The starting design is a 64-residue minibinder that sits against a protein kinase domain from Gordonibacter.

Target sequence: MPRAAEFLVALPYRRFCGRSVQGYRLGRLAGIGGSGAVFDAVGPGGVPAALKLLRPLRPSYDLAAVWREVAPLSRVDHPALPAWRGIVRAGRAYFIVLERMPGDSLATWLFERRHVFGPVEVAGIGSQLADALVALHEAGAAHGDLRPANILYDGERVSLIDFGLSRQEEDGAEVFAAACAADIAGFADLVLYLRYSSFDSSRRGGSWRDELPLAPAQRRFLEEALAGADMLGSALSAREARTRFLDAFSSRCFT

Starting binder: MDVEEVLFLIFKRLARESANNPDEAELFKRFKEEVSKKLPGFSGRFPFYIERQFKRLVSRYGFL

Co-folded model of the target and the binder:
């Protein structure tokens, strides 16, 4: 890809690097994604922060999009979830102020670094994700978009970010139940992506059931968790998913 | 632009082009072809991820 094209894509966001916005000094552009751009920042008292610029909306801001991002975080105080710290403004640009979470996305780990995740890491990442989903779902919120780009990992600690597609209990029982089931299926997908990190793609021959060396309990868990997205009433709760994941994957932390 | 956003943009375009005659198998075939063009070598290395992302995108945006 030409460097001029890369430069032009980032140009609108680079103007905020180094600026101060209501007491927050913006640093580097940490990422550009579908829901907006995220900047590293330092707030009052030297406190690390992340500022997320929402993509410009029509002149009447879409408050539903803002609330979708922050409402889940306002319900839960959990180590794997960033604290919401407010909203700040620079002219017409609005920034959501968030706790800065450590690490790089699992997308970076998987696709750029090509890191191989062993059984201990899979168990550790999975247990933290499951704990976070329990906290989130029991507080009446669903993440809505679990995928590698939205999971940060620093080699030890896991965080969930980007709640721009979240759902709440207040959206209606069927909508919320479906969003929770989709989170559980997304959790299973993430476990599979981590397991595939050691897979030789030249050996493709069938489905994940055929290609991965899974214990029977591991296979059952993945099948159950994935099925819930398409079958109302069959979905595992986050607590059930955590229990079955820990039973199936934690027993394999030995060699 | 991360890989996941590239996959979404490809999917969105192809789904729109197929709106009058939806065929998931043909859409997936075209999706894989476009991914190979935009991200050379990626589809050969991460075929499971591409398949799961396609199914997730269909479930969320395309044929539901």
């Amino acid at each position: 890809m030409p460097r001029a094209a890369e430069f032009l894509v980032a140009l609108p966001y680079r103007r905020f690097c180094g600026r101060s916005v209501q007491g927050y000094r913006l640093g580097r552009l940490a990422g550009i994604g579908g829901s907006g751009a995220v900047f590293d920042a330092v707030g009052p008292g030297g406190v690390p922060a992340a500022l997320k610029l929402l993509r410009p909306l029509r002149p009447s801001y879409d408050l539903a999009a803002v609330w979708r991002e922050v409402a889940p975080l306002s319900r839960v105080d959990h180590p794997a979830l960033p604290a919401w710290r407010g909203i700040v403004r620079a002219g017409r640009a609005y920034f959501i102020v968030l706790e800065r979470m450590p690490g790089d996305s699992l997308a970076t780990w998987l696709f750029e670094r090509r890191h191989v995740f062993g059984p201990v890491e899979v168990a550790g990442i999975g247990s933290q994700l499951a704990d976070a989903l329990v906290a989130l779902h029991e507080a009446g919120a669903a993440h809505g978009d679990l995928r590698p780009a939205n999971i940060l990992y620093d080699g030890e600690r896991v965080s969930l970010i980007d709640f721009g597609l979240s759902r709440q209990e207040e959206d209606g029982a069927e909508v919320f139940a479906a969003a929770c089931a989709a989170d559980i299926a997304g959790f299973a997908d993430l476990v599979l992506y981590l397991r595939y990190s050691s897979f030789d793609s030249s050996r493709r021959g069938g489905s994940w059931r055929d290609e991965l060396p899974l214990a029977p309990a591991q296979r059952r868990f993945l099948e159950e968790a994935l099925a819930g997205a398409d079958m109302l009433g069959s979905a595992l709760s986050a607590r059930e998913a955590r229990t079955r994941f820990l039973d199936a994957f934690s027993s394999r932390c030995f060699t | 632009m991360d890989v996941e956003e590239v996959l979404f943009l490809i999917f969105k375009r192809l789904a729109r082009e197929s709106a009058n005659n939806p065929d998931e198998a043909e859409l997936f075939k075209r999706f894989k072809e476009e991914v190979s063009k935009k991200l050379p070598g990626f589809s050969g290395r991460f075929p499971f991820y591409i398949e799961r992302q396609f199914k997730r995108l269909v479930s969320r945006y395309g044929f539901l």

The binder's fourth helix supplies most of the interface, laying F48 and Y49 against a largely aromatic target surface that includes F111, Y193 and Y196. Binder arginines reach the target's D145 and D189, while the first helix meets the target loop carrying R147. All structures and binding effects here are computed predictions, not measurements.

## Trial 1: E4V

Problem: The binder's E4 forms a salt bridge with target R147, lies against R147, P148 and A149, and hydrogen-bonds to the A149 backbone. With E4V, would the binder hold on more firmly?

Solution: No, far less firmly, the prediction says. No reliable bound arrangement emerges, so new contacts cannot be read. Valine can form neither of those polar interactions, which probably explains the loss.

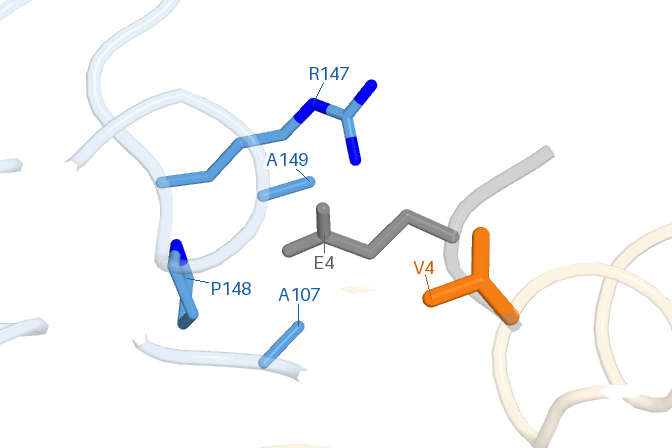
E4V beside target R147, P148 and A149, with the old side chain gray, the new one orange and target residues blue. Each close-up shows one of several predicted models, with close polar atoms joined by dashes; the text follows the consensus of the predictions, so the two can differ.

## Trial 2: E4M

Problem: E4M replaces the same partner of target R147 with a longer, flexible side chain. Is it worth making?

Solution: Probably not; binding is predicted to fall sharply, again without a dependable placement. Methionine has glutamate's reach but lacks its charge, suggesting that the carboxylate is what matters.

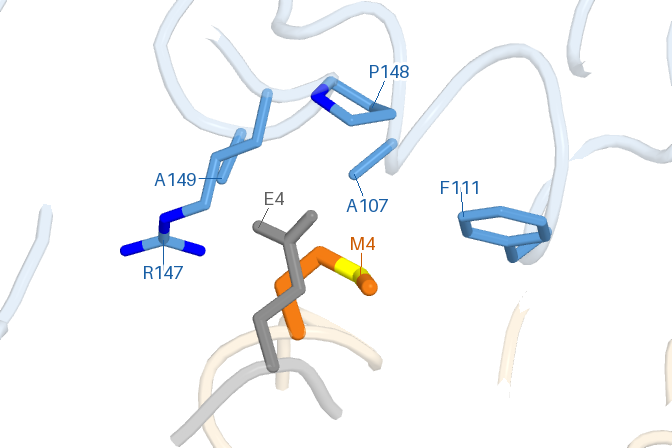
E4M with target F111, R147, P148 and A149.

## Trial 3: F46L/Y49F/R52A

Problem: Binder F46 touches target F111, Y49 touches F111, P148 and Y193, and R52 pairs with D189 beside Y193. Does F46L/Y49F/R52A bind better or worse?

Solution: Much worse, by prediction, and its position on the target is uncertain. A ring, a hydroxyl and a salt bridge disappear together, so we cannot apportion the blame.

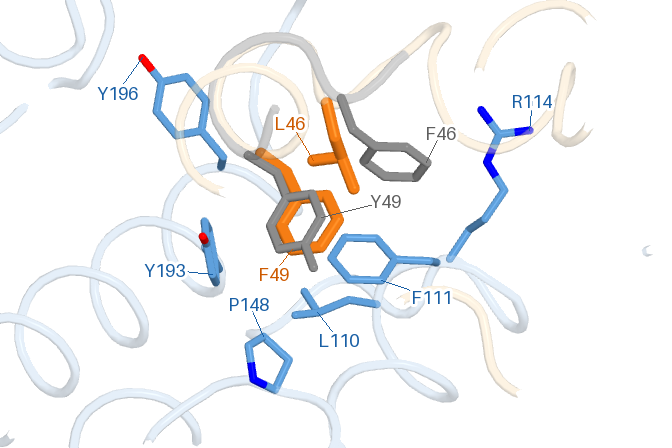
Y49F and F46L with target L110, F111, P148, Y193 and Y196.

## Trial 4: F48Y

Problem: Binder F48 nestles among target L192, Y193, Y196 and W208. What is the binding outcome of F48Y?

Solution: A large predicted improvement. Tyrosine keeps those neighbors and hydrogen-bonds to target D189, so it probably suits a hydrophobic site with an acidic rim.

The binder also shifts. Its F46 gains target L110 and Y196, and its R45 hydrogen-bonds to the S197 backbone. Its E4 loses A149 and its snug fit against R147, but keeps the salt bridge. This variant becomes the parent sequence, on which further substitutions are made.

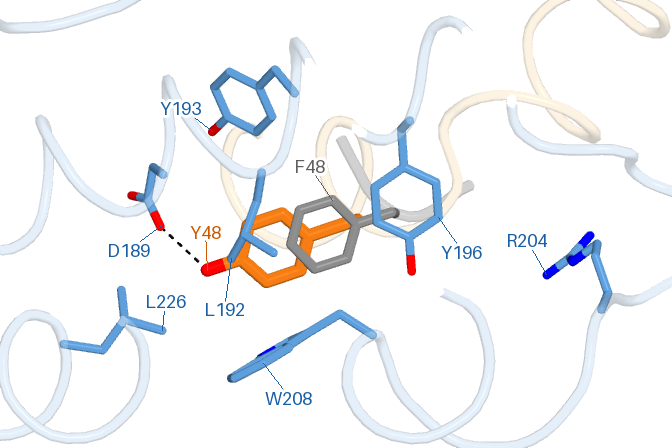
F48Y among target D189, L192, Y193, Y196 and W208.

## Trial 5: S59K

Problem: Binder S59, in the fourth helix, has no lasting contact with the target. What happens with S59K?

Solution: Very little; predicted binding is roughly unchanged. Lysine finds no steady partner either, which likely explains the indifference. We keep serine.

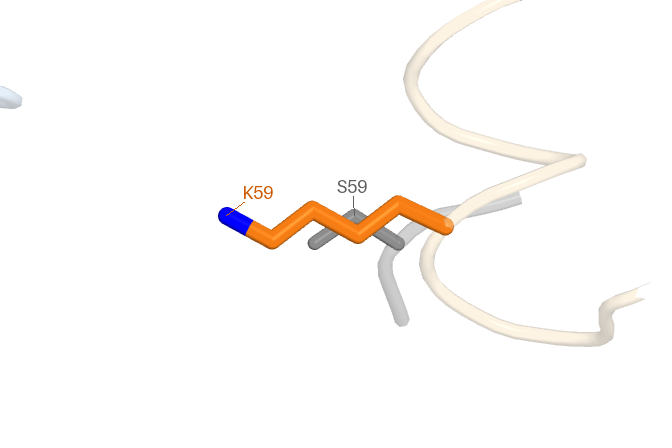
S59K, with no target residue near enough to be drawn.

## Trial 6: R52E

Problem: Binder R52 rests against target Y193 and forms a salt bridge with D189. Would R52E give a firmer hold?

Solution: No, the modelled hold is weaker. Glutamate loses both interactions and puts a negative charge near D189, probably turning attraction into repulsion. A new contact between binder E5 and target M1 does not compensate, and arginine stays.

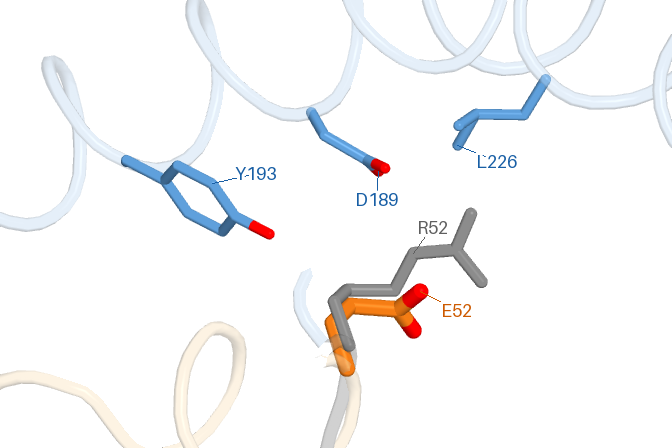
R52E with target D189, Y193 and L226.

## Trial 7: E4D

Problem: In the parent sequence, E4 still forms its salt bridge with target R147. Is E4D worth making?

Solution: Probably, yes; a gain in binding is predicted. Aspartate keeps the salt bridge that valine and methionine could not offer. The shorter chain may sacrifice less flexibility on binding, though the contacts alone do not explain the gain. E4D joins F48Y in the parent sequence.

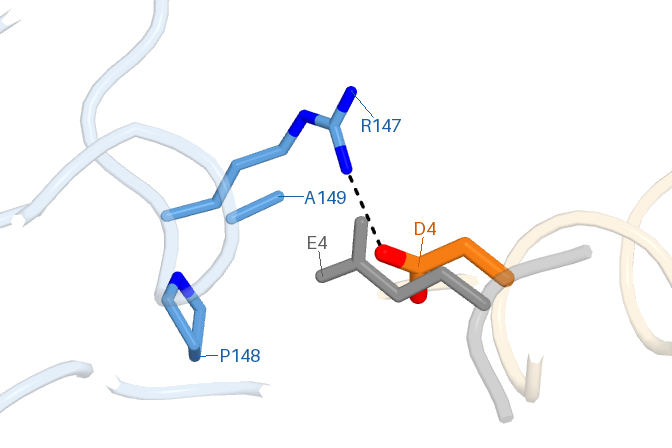
E4D beside target R147, P148 and A149.

## Trial 8: F46L

Problem: From a binder loop, F46 now spans target L110, F111, Y196 and S197. Does F46L on its own bind better or worse?

Solution: Worse; computed binding drops steeply. Leucine retains F111 and Y196 but loses L110 and S197, and seems too small to cover this patch. Binder R56 no longer sits near the like-charged target R147, yet that brings no rescue. We keep phenylalanine.

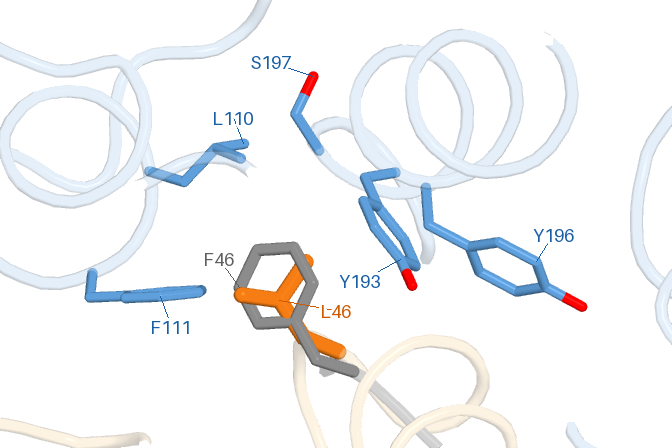
F46L with target L110, F111, Y196 and S197.

## Trial 9: V3K/F42I/R56H

Problem: Binder V3 and F42 both touch target F111, while R56 lies against R147 despite their matching charges. What is the outcome of V3K/F42I/R56H?

Solution: A large predicted reduction. I42 still meets F111, but K3 only grazes target E112 and H56 only grazes D189. Lost packing at positions 3 and 56 may contribute, although no substitution is isolated. None is kept.

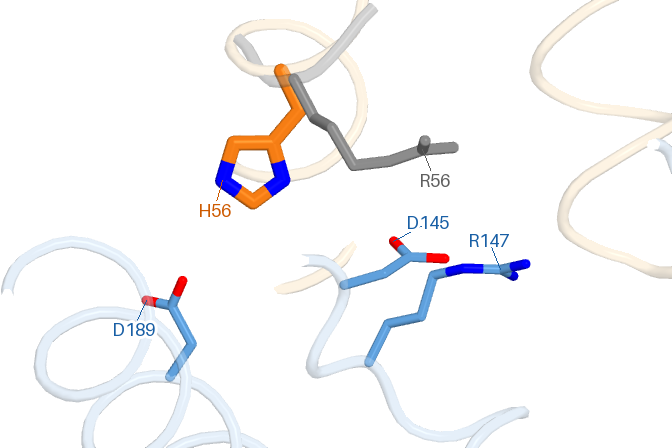
R56H with target D145, R147 and D189.

## Trial 10: F46I

Problem: We return to binder F46 and its target neighbors L110, F111, Y196 and S197. What happens with F46I?

Solution: Binding is expected to become much weaker. Isoleucine misses only S197, and binder R60 even gains a salt bridge with target D145. Taken with the leucine result, this suggests that the site needs a broad aromatic ring. The parent sequence stands.

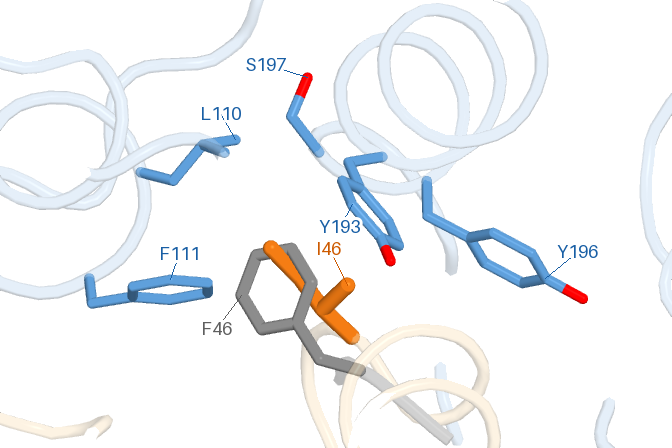
F46I with target L110, F111, Y196 and S197.

## Trial 11: F42L

Problem: Binder F42, in the third helix, leans on target F111. Would F42L hold the target more firmly?

Solution: No, about as firmly as before, according to the prediction. Leucine preserves the F111 contact, so this smaller job apparently needs no ring. With nothing gained, F42 stays.

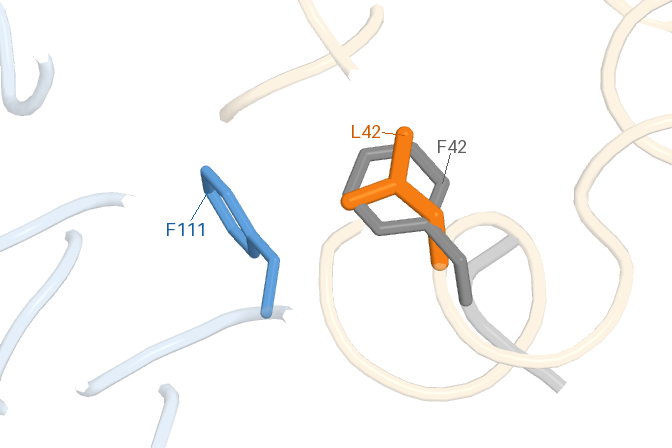
F42L beside target F111.

## Trial 12: D2F

Problem: Binder D2 lies in a loop at the start of the chain, without a stable target partner. Is D2F worth making?

Solution: Probably not; binding is predicted to fall. Phenylalanine does reach the target's R3 and E6, but these charged residues may offer a greasy ring little reward. Added contact need not help, and D2F is set aside.

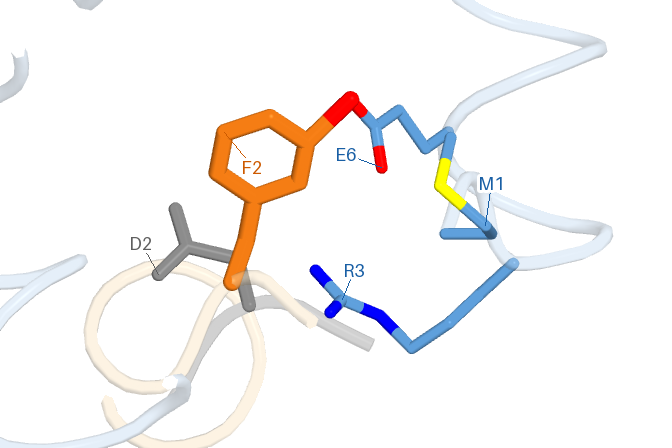
D2F with target M1, R3 and E6.

## Trial 13: D2T/S36A/Q53E

Problem: Binder D2 and S36 make no persistent target contacts, while Q53 hydrogen-bonds to target Y193. Does D2T/S36A/Q53E bind better or worse?

Solution: Better; modelled binding improves. E53 trades that hydrogen bond for a salt bridge with target R147, T2 brushes target E112, and A36 remains out of contact. Binder E5 also comes near the like-charged target E6. The salt bridge is a plausible source of the gain, but it is not tested alone. All three substitutions enter the parent sequence.

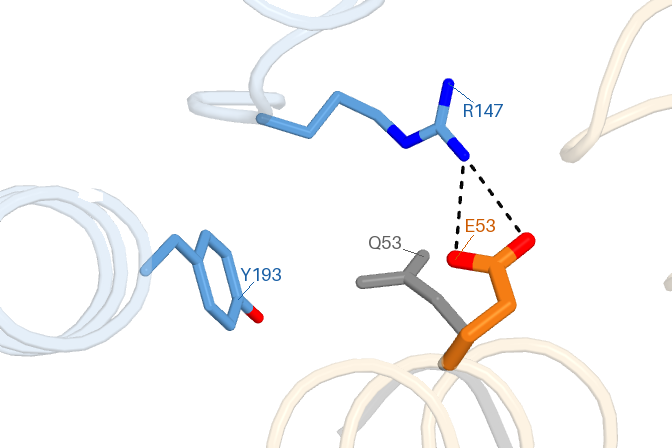
Q53E with target R147 and Y193.

## Trial 14: R45W/Y48H/R52H

Problem: Binder R45 hydrogen-bonds to the target's S197 backbone near R114, Y48 fills the aromatic site beside D189, and R52 pairs with D189. What is the outcome of R45W/Y48H/R52H?

Solution: A steep reduction is predicted. W45 lies against target R114 and both histidines hydrogen-bond to D189, but position 52 loses its salt bridge and H48 no longer reaches Y196 or W208. Binder F46 and P47 also shed contacts. Those combined losses probably outweigh new polar contacts from binder V3, G44 and R56. The parent sequence stands.

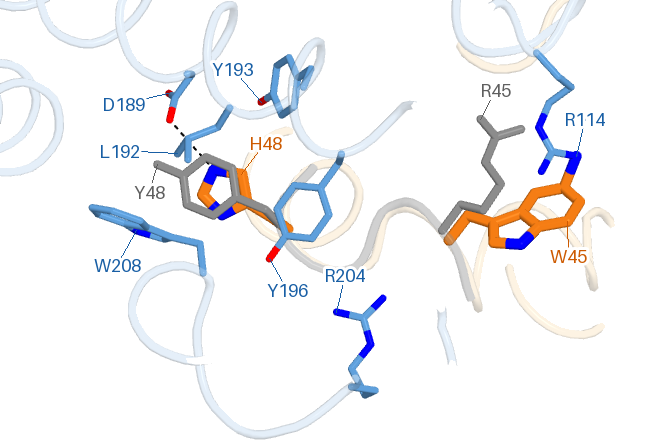
Y48H and R45W with target R114, D189, Y193, Y196 and W208.

## Trial 15: F42M/Y49P/R60N

Problem: Binder F42 touches target F111, Y49 spans F111, P148 and Y193, and R60 skims G144 and L165. What happens with F42M/Y49P/R60N?

Solution: Predicted binding gets far weaker, and no trustworthy complex results. Proline removes a central ring and could distort the fourth helix, making it a natural suspect, though its effect is not isolated. None of these substitutions is kept.

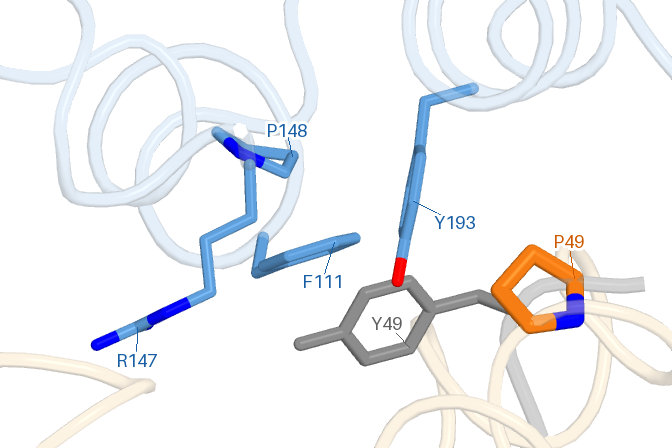
Y49P with target F111, R147, P148 and Y193.

## The final design

The best design overall carries D2T/E4D/S36A/F48Y/Q53E. It is predicted to bind far better than the start, with a confidently modelled interface.

Final binder: MTVDEVLFLIFKRLARESANNPDEAELFKRFKEEVAKKLPGFSGRFPYYIEREFKRLVSRYGFL

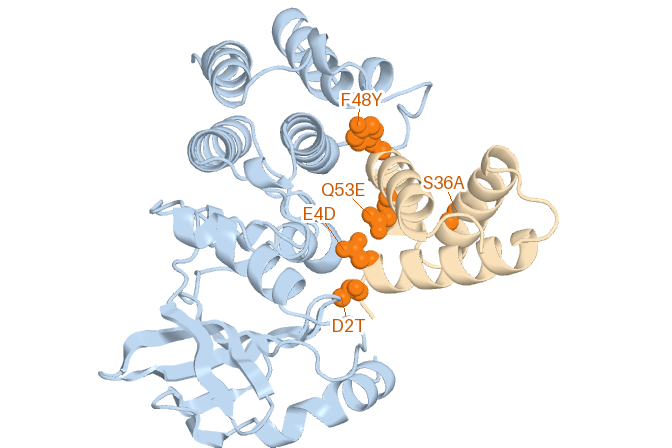
The final complex, with the target pale blue, the binder pale orange and side chains that differ from the start as orange spheres.

## What this target wants

The predictions favor an aromatic center with matched charges around it. Binder position 48 does best with tyrosine, which fits among target L192, Y193, Y196 and W208 while hydrogen-bonding to D189. Position 46 favors phenylalanine across target L110, F111 and Y196. Binder Y49, P47 and V3 extend the packing, though none is tested alone, and position 42 accepts phenylalanine or leucine.

Around that center, target R147 favors an acid at binder position 4, preferably aspartate, and possibly glutamate at 53. Target D189 favors arginine at binder position 52.

The predictions argue against hydrophobic residues at binder position 4, leucine or isoleucine at 46, glutamate at 52 and phenylalanine at 2. Proline within the fourth helix also deserves caution, although that evidence comes from combined substitutions.